The target is a CPXCG motif-containing cysteine-rich protein from Pseudomonadota.

Target sequence: MATTIENYFQPGWRDQLHTCAACEWKGSSRAMVMELDEDATEYDCPVCENPMLVVLHPDLAQVRAAAAEGNAEAQEQLDIVASAPRPE

Starting antibody Fv, numbered sequentially along each chain: VH: EVQLVESGGGLVQPDGSLRLSCAVSGYKNVLYSSDNWIRQTPGKGLEWVASVYLNGEAYYNPSVKGRITISRDGSKNTFYLQMNSLRAEDTAVYYCAKSFYPDGLNILVVWGQGTLVTVSS VL: DIQLTQSPSSLSASVGDRVTITCRASKSLDRGGLSYLNWYQQKPGRAPKLLIYAASGRISGVPSRFSGSGSGTHFTLTISSLQPEDFATYYCQQELGYPWTFGQGTKVEIK

None of these binders was made or assayed, so every structure and every effect on binding is a prediction.

The first variant combined heavy-chain L31M, in CDR-H1, with light-chain S60H, in CDR-L2, and its predicted affinity was about that of the starting design. The leucine had only grazed target P58 and Q77, whereas methionine settled against target Y8, H57 and P58. The histidine kept both contacts of the serine, a main-chain hydrogen bond with target M34 and packing against target E35. The fuller contact at heavy-chain 31 brought no net gain, and neither substitution was kept.

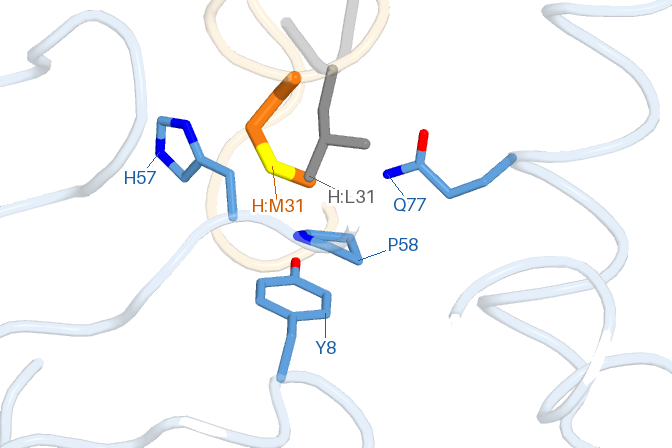
Heavy-chain L31M near target Y8, H57, P58 and Q77, with the old side chain in gray, the new one in orange and target residues in blue. Each close-up shows one of several predicted models, with close polar atoms joined by dashes; the text goes by what most predictions agree on, which may be fewer bonds.

Heavy-chain L31F, Y53M and P102I, one in each heavy-chain CDR, together left predicted affinity essentially unchanged. The binder shifted on the target, and the phenylalanine occupied the same patch of target Y8, H57 and P58 as the earlier methionine. Heavy-chain 53 made no lasting contact as either residue. Isoleucine at heavy-chain 102 lay against the hydrophobic target residues M34 and L36, where proline had merely brushed target Y8 and E73. The starting design remained the best design so far.

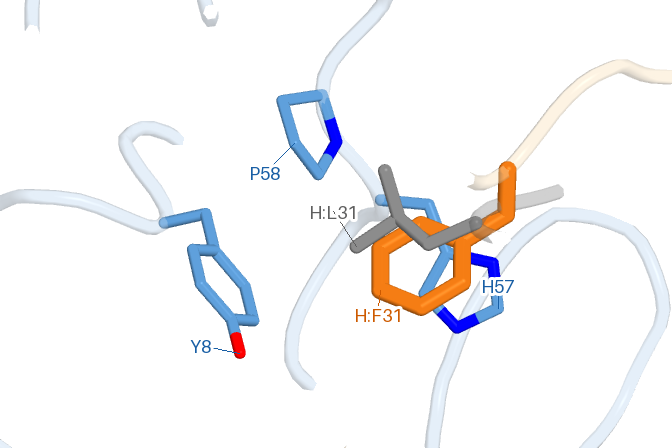
Heavy-chain L31F near target Y8, H57 and P58, with the old binder superimposed on the new pose.

A variant with heavy-chain Y32S and L54I and light-chain S60N was predicted to bind more weakly. It could not be placed on the target with confidence, so only the original contacts offered clues. Heavy-chain Y32 had lightly touched target Q77, heavy-chain L54 had rested on target V81 and A84, and light-chain S60 had paired with target M34. Any of the three substitutions could have been responsible.

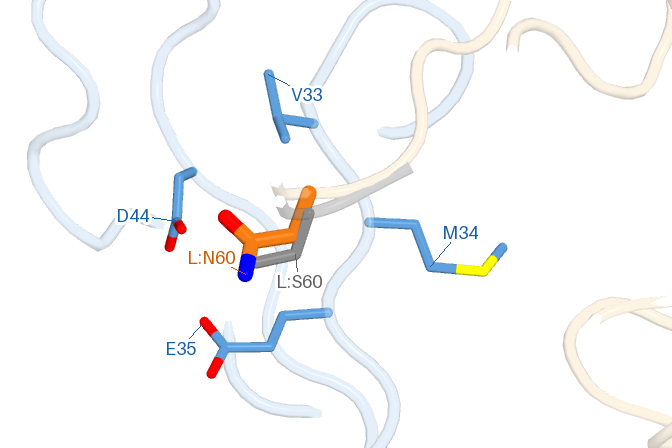
Light-chain S60N near target V33, M34, E35 and D44.

Pairing heavy-chain L54S, in CDR-H2, with heavy-chain I107Y, in CDR-H3, also lowered predicted affinity and gave no reliable model of the complex. Serine is small and polar, and probably could not replace leucine against target V81 and A84. Tyrosine added bulk where isoleucine had just reached target M34. Both explanations were plausible, but the variant did not separate them.

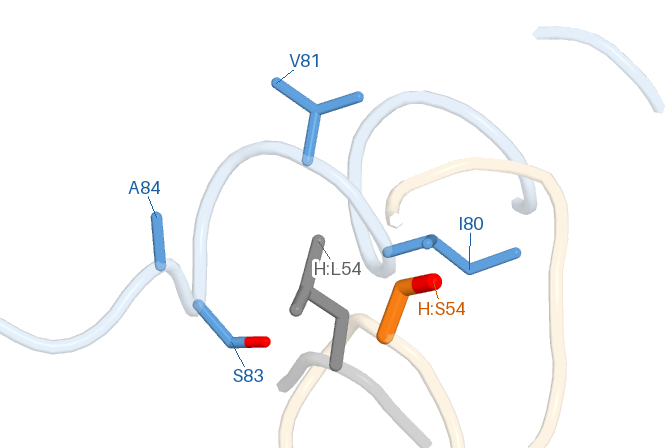
Heavy-chain L54S near target I80, V81, S83 and A84, with the variant superimposed on the earlier design's pose.

With light-chain R58M and S60L, both in CDR-L2, the binder was predicted to bind about as tightly as before. Methionine gave up the arginine's salt bridge with target E49 and its hydrogen bond to the backbone of target P46, but packed against target V33 and P46. Leucine lay against target V33 and E35. Both positions kept their main-chain hydrogen bonds with target M34, which suggested that backbone pairing with this strand mattered more than the salt bridge. The pair was not carried forward.

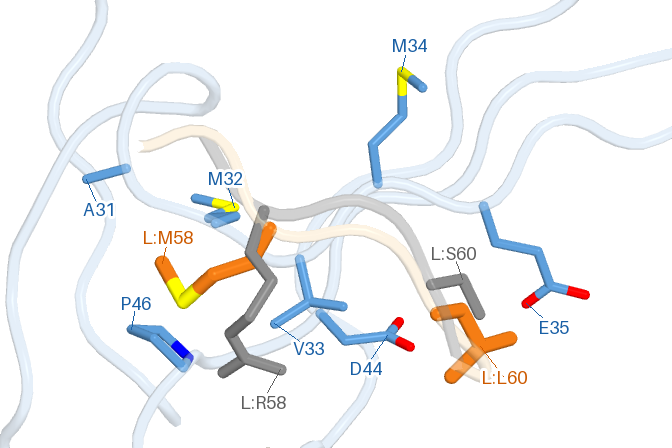
Light-chain R58M and S60L beside the target stretch from A31 to E35, with D44 and P46.

Heavy-chain F100D and G104L, both in CDR-H3, made little difference to predicted affinity and were set aside. Aspartate still contacted target L36, as phenylalanine had, although a charged group is a poor partner for leucine. At heavy-chain 104, glycine had hardly met target E73, while the new leucine packed against target E73 and Q77. A gain at one position may have offset a loss at the other, or both may have been neutral.

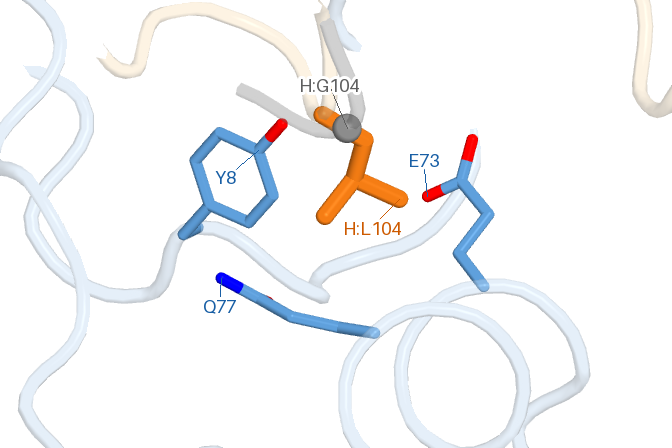
Heavy-chain G104L near target Y8, E73 and Q77, with the old binder superimposed on the new pose.

Predicted affinity was lower for the variant carrying light-chain Y53D and R58I, and its placement was uncertain. The framework tyrosine had covered target M34, a nonpolar contact that a short, charged aspartate would struggle to supply. Isoleucine removed the arginine's polar contacts, but so had methionine without evident cost. Suspicion therefore fell on the loss of the tyrosine, or on the branched shape of isoleucine at the paired backbone.

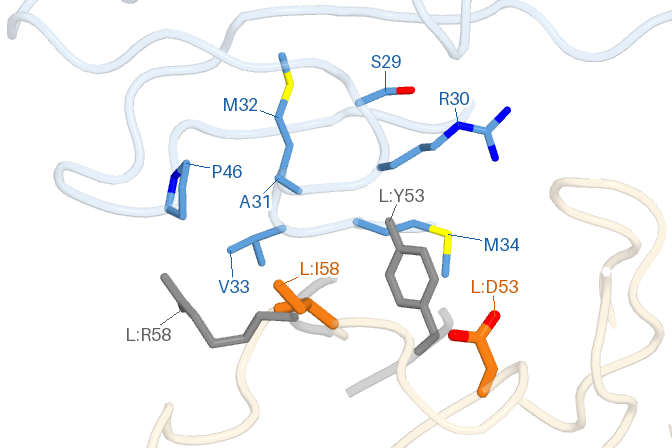
Light-chain R58I and Y53D beside the target stretch from S29 to M34, with P46.

Heavy-chain P102I and G104L were next combined, and this variant was predicted to bind much more tightly. Where proline and glycine had made only glancing contact, isoleucine packed against target Y8 and H57, and leucine against target R14 and E73, whose side chains offer nonpolar stems beneath their charged tips. Elsewhere, heavy-chain Y101 gained contact with target E76 and I80, and heavy-chain N55 formed a main-chain hydrogen bond with target I80.

Each substitution had already appeared with other partners and no net benefit. They may have worked together to seat CDR-H3, or their earlier partners may have masked a gain. Both were carried forward in what became the best design so far.

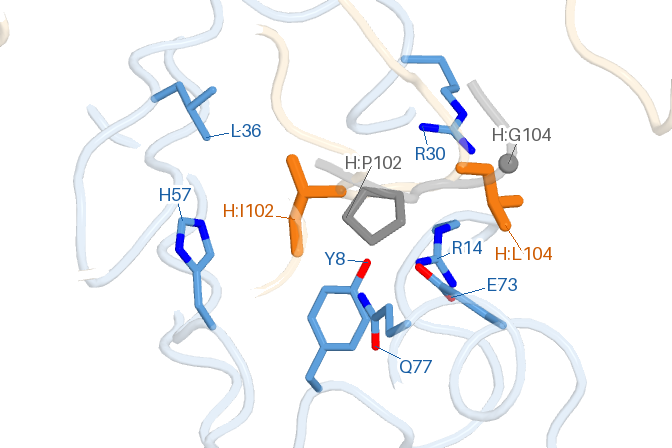
Heavy-chain P102I and G104L among target Y8, R14, R30, L36, H57, E73 and Q77.

On this new background, heavy-chain N29M and Y101L gave a much lower predicted affinity. The backbone of heavy-chain N29 had hydrogen-bonded to target E38, but methionine held no steady contact. The tyrosine had spanned E76, Q77 and I80 on a target helix, whereas leucine scarcely reached target E76. CDR-H2 also lost its hydrogen bonds to target D79 and I80, so the broad ring may have helped hold a neighboring loop against the helix.

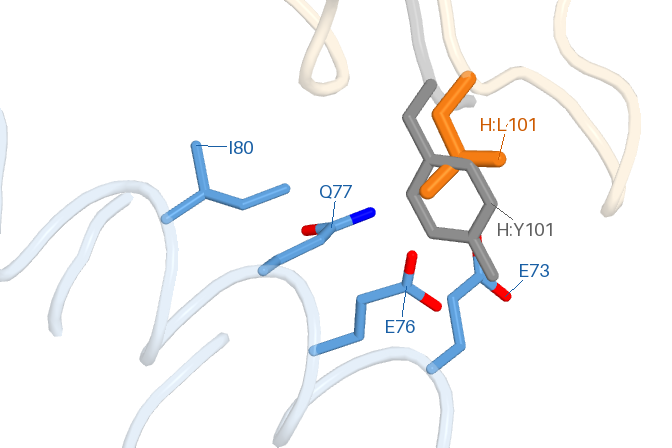
Heavy-chain Y101L near target E73, E76, Q77 and I80.

The variant with heavy-chain S33T and F100Y was predicted to bind far more weakly than the best design so far. Threonine touched target I80 as lightly as serine had, and tyrosine packed against target L36 as phenylalanine had. The contacts did not explain the loss, which came with the addition of just a methyl group and a hydroxyl group.

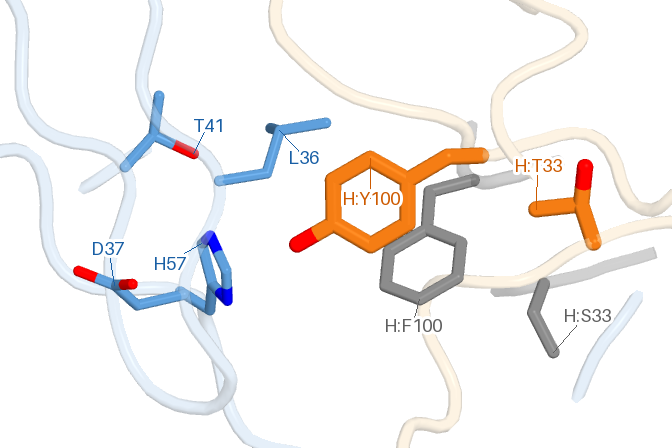
Heavy-chain F100Y and S33T near target L36, D37, T41 and H57.

Introducing heavy-chain D103N and L105M into CDR-H3 cut predicted affinity sharply. The aspartate had formed salt bridges with target R14 and R30, along with hydrogen bonds to target Y8, R30 and Y43. Asparagine made hydrogen bonds to target Y8, R14 and Y43 but, being neutral, could form neither salt bridge. Methionine lost the leucine's faint contact with target R30 and M34. Removing a negative charge from between two arginines was the likelier cause, although it was not tested alone.

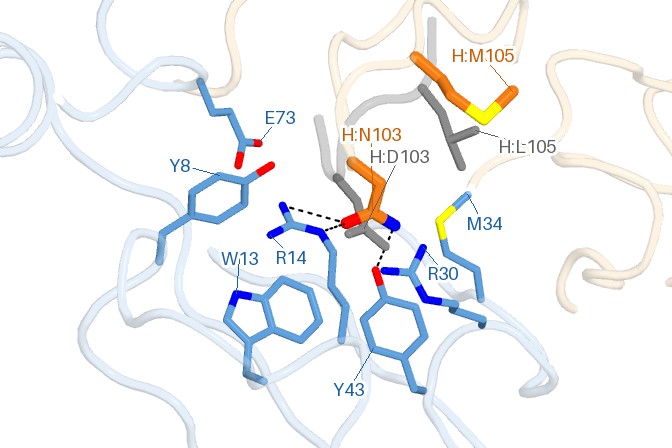
Heavy-chain D103N and L105M among target Y8, W13, R14, R30, M34, Y43 and E73.

Heavy-chain D103R and L104D, together with light-chain S56P, produced a variant predicted to bind much more weakly, with no dependable structure for the complex. In the previous arrangement, the new arginine would have faced target R14 and R30, and the new aspartate would have stood beside target E73, inviting repulsion at both positions. Proline also constrained CDR-L2 where serine had skimmed target R30 and A31.

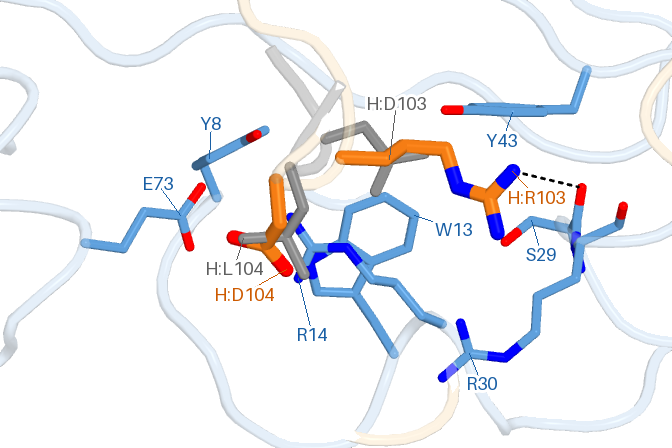
Heavy-chain D103R and L104D among target Y8, W13, R14, S29, R30, Y43 and E73.

When heavy-chain N55D accompanied heavy-chain F100Y, predicted affinity was again far lower. The asparagine had hydrogen-bonded to the backbones of target D79 and I80 and packed against the latter. Aspartate lost these contacts and only brushed target A82 and S83, perhaps because its side chain cannot donate a hydrogen bond and brought a negative charge near target D79. The tyrosine still met target L36, but it had now appeared in two much weaker variants and could have shared the blame.

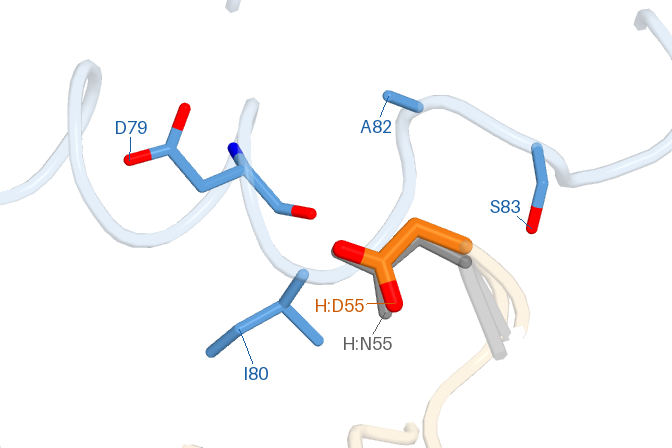
Heavy-chain N55D near target D79, I80, A82 and S83.

A variant bearing heavy-chain V30I, F100A and Y101F was predicted to bind more tightly. The binder shifted, and isoleucine, unlike the valine it replaced, packed against target P58 and D59 while its backbone hydrogen-bonded to target Q77. Alanine all but gave up the contact with target L36. The ring at heavy-chain 101 kept target E76, Q77 and I80 and added target E73, so its hydroxyl appeared dispensable.

Heavy-chain N29 and L31 also gained contacts, while heavy-chain K28, Y32 and I102 lost some. The small alanine may have allowed this resettling, but no single substitution could be credited. All three entered the best design so far.

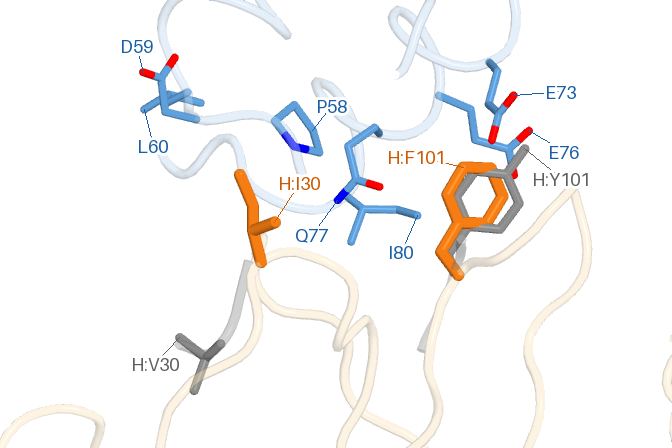
Heavy-chain Y101F and V30I near target P58, D59, L60, E73, E76, Q77 and I80.

Adding heavy-chain N29K, L31T and Y53W made predicted affinity much lower and left the binder's position in doubt. The asparagine had hydrogen-bonded to the backbone of target D37, the leucine had packed against target Y8 and H57, and the tyrosine had rested on target I80. Lysine may have been too long for that hydrogen bond, threonine too short for that patch, or tryptophan too bulky beside the helix.

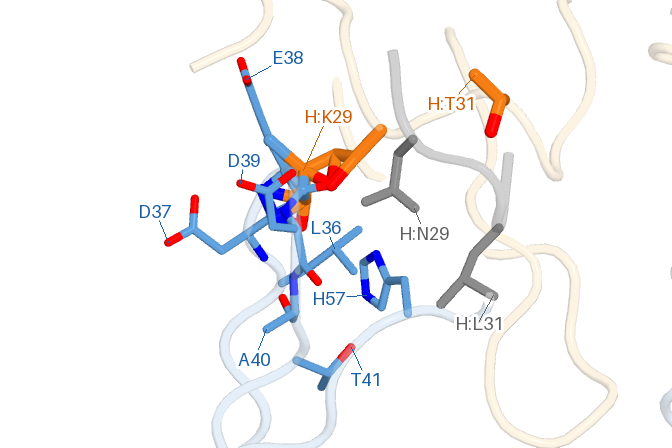
Heavy-chain N29K and L31T beside the target stretch from L36 to T41, with H57.

Heavy-chain A100F and I102V with light-chain Y53I yielded a binder predicted to bind far more weakly. The restored phenylalanine found no stable contact, valine packed against target L36 where isoleucine had met target M34, and light-chain 53 stayed on target M34. The binder moved, and CDR-H1 lost contacts with target Y8, D37 and E38. This was consistent with a large ring at heavy-chain 100 no longer fitting, although the other two substitutions might equally have loosened the interface.

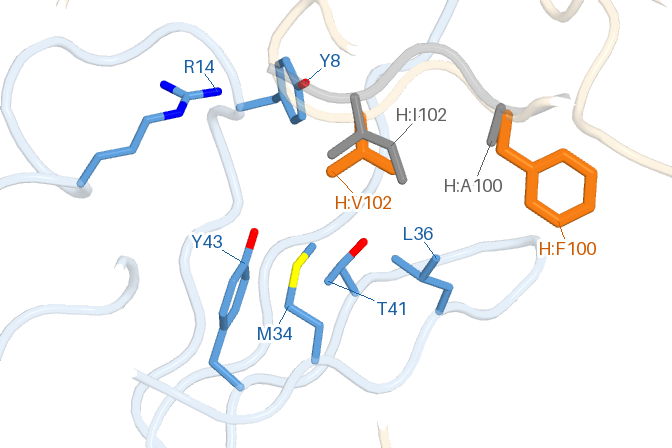
Heavy-chain I102V and A100F among target Y8, R14, M34, L36, T41 and Y43.

With heavy-chain Y53R and L54M in CDR-H2, predicted affinity was higher. Arginine only grazed target E76 and I80, where tyrosine had packed against target I80, and methionine took over the leucine's contact with target V81. These contacts did not account for the gain. A positive charge near the acidic helix may have helped, though no salt bridge was seen, as may the flexibility of methionine. Both substitutions were kept.

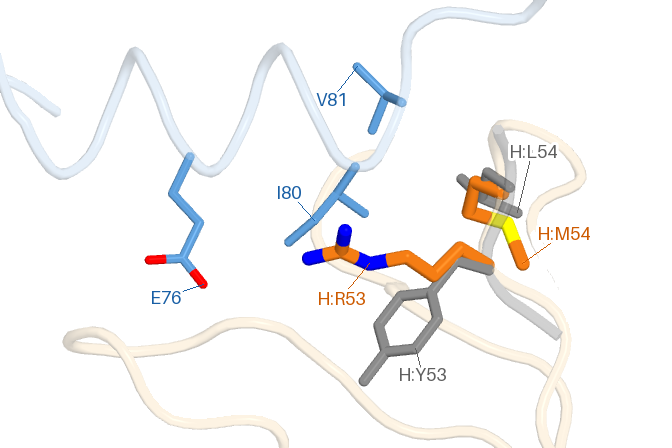
Heavy-chain L54M and Y53R near target E76, I80 and V81.

That variant was the best design overall, with a confidently modelled interface and a predicted affinity far above that of the start. It carried heavy-chain V30I, Y53R, L54M, F100A, Y101F, P102I and G104L, and an unchanged light chain.

Final sequence: VH: EVQLVESGGGLVQPDGSLRLSCAVSGYKNILYSSDNWIRQTPGKGLEWVASVRMNGEAYYNPSVKGRITISRDGSKNTFYLQMNSLRAEDTAVYYCAKSAFIDLLNILVVWGQGTLVTVSS VL: DIQLTQSPSSLSASVGDRVTITCRASKSLDRGGLSYLNWYQQKPGRAPKLLIYAASGRISGVPSRFSGSGSGTHFTLTISSLQPEDFATYYCQQELGYPWTFGQGTKVEIK

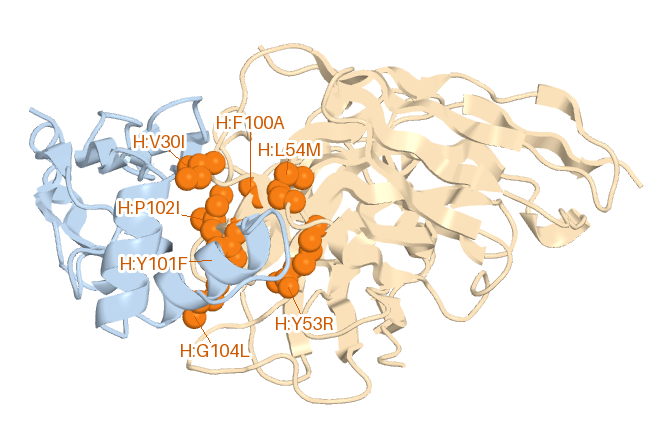
The whole final complex, with the target in pale blue, the binder in pale orange and side chains that differ from the start as orange spheres.

For this target, the predictions favored a CDR-H3 with one negative charge set among hydrophobic side chains. Aspartate at heavy-chain 103 faced target R14 and R30, flanked by isoleucine at 102 against target M34 and L36 and leucine at 104 against target E73. An aromatic ring at heavy-chain 101 lay along the target helix from E73 to I80, with a small residue beside it at 100.

Around this core, the favored design used asparagines at heavy-chain 29 and 55 to hydrogen-bond to the target backbone, and nonpolar side chains at heavy-chain 30, 31 and 54 to cover target P58, Y8, H57 and V81. Arginine at heavy-chain 53 accompanied a gain without a clear role. Light-chain Y53 covered target M34, while light-chain 58 and 60 paired with its backbone and tolerated some changes of side chain.

The changes to avoid, each seen only in combination with others, were removing or reversing the charge at heavy-chain 103, placing acid at heavy-chain 55 or 104, putting tyrosine at heavy-chain 100, and giving up either asparagine or the ring at heavy-chain 101 or light-chain 53.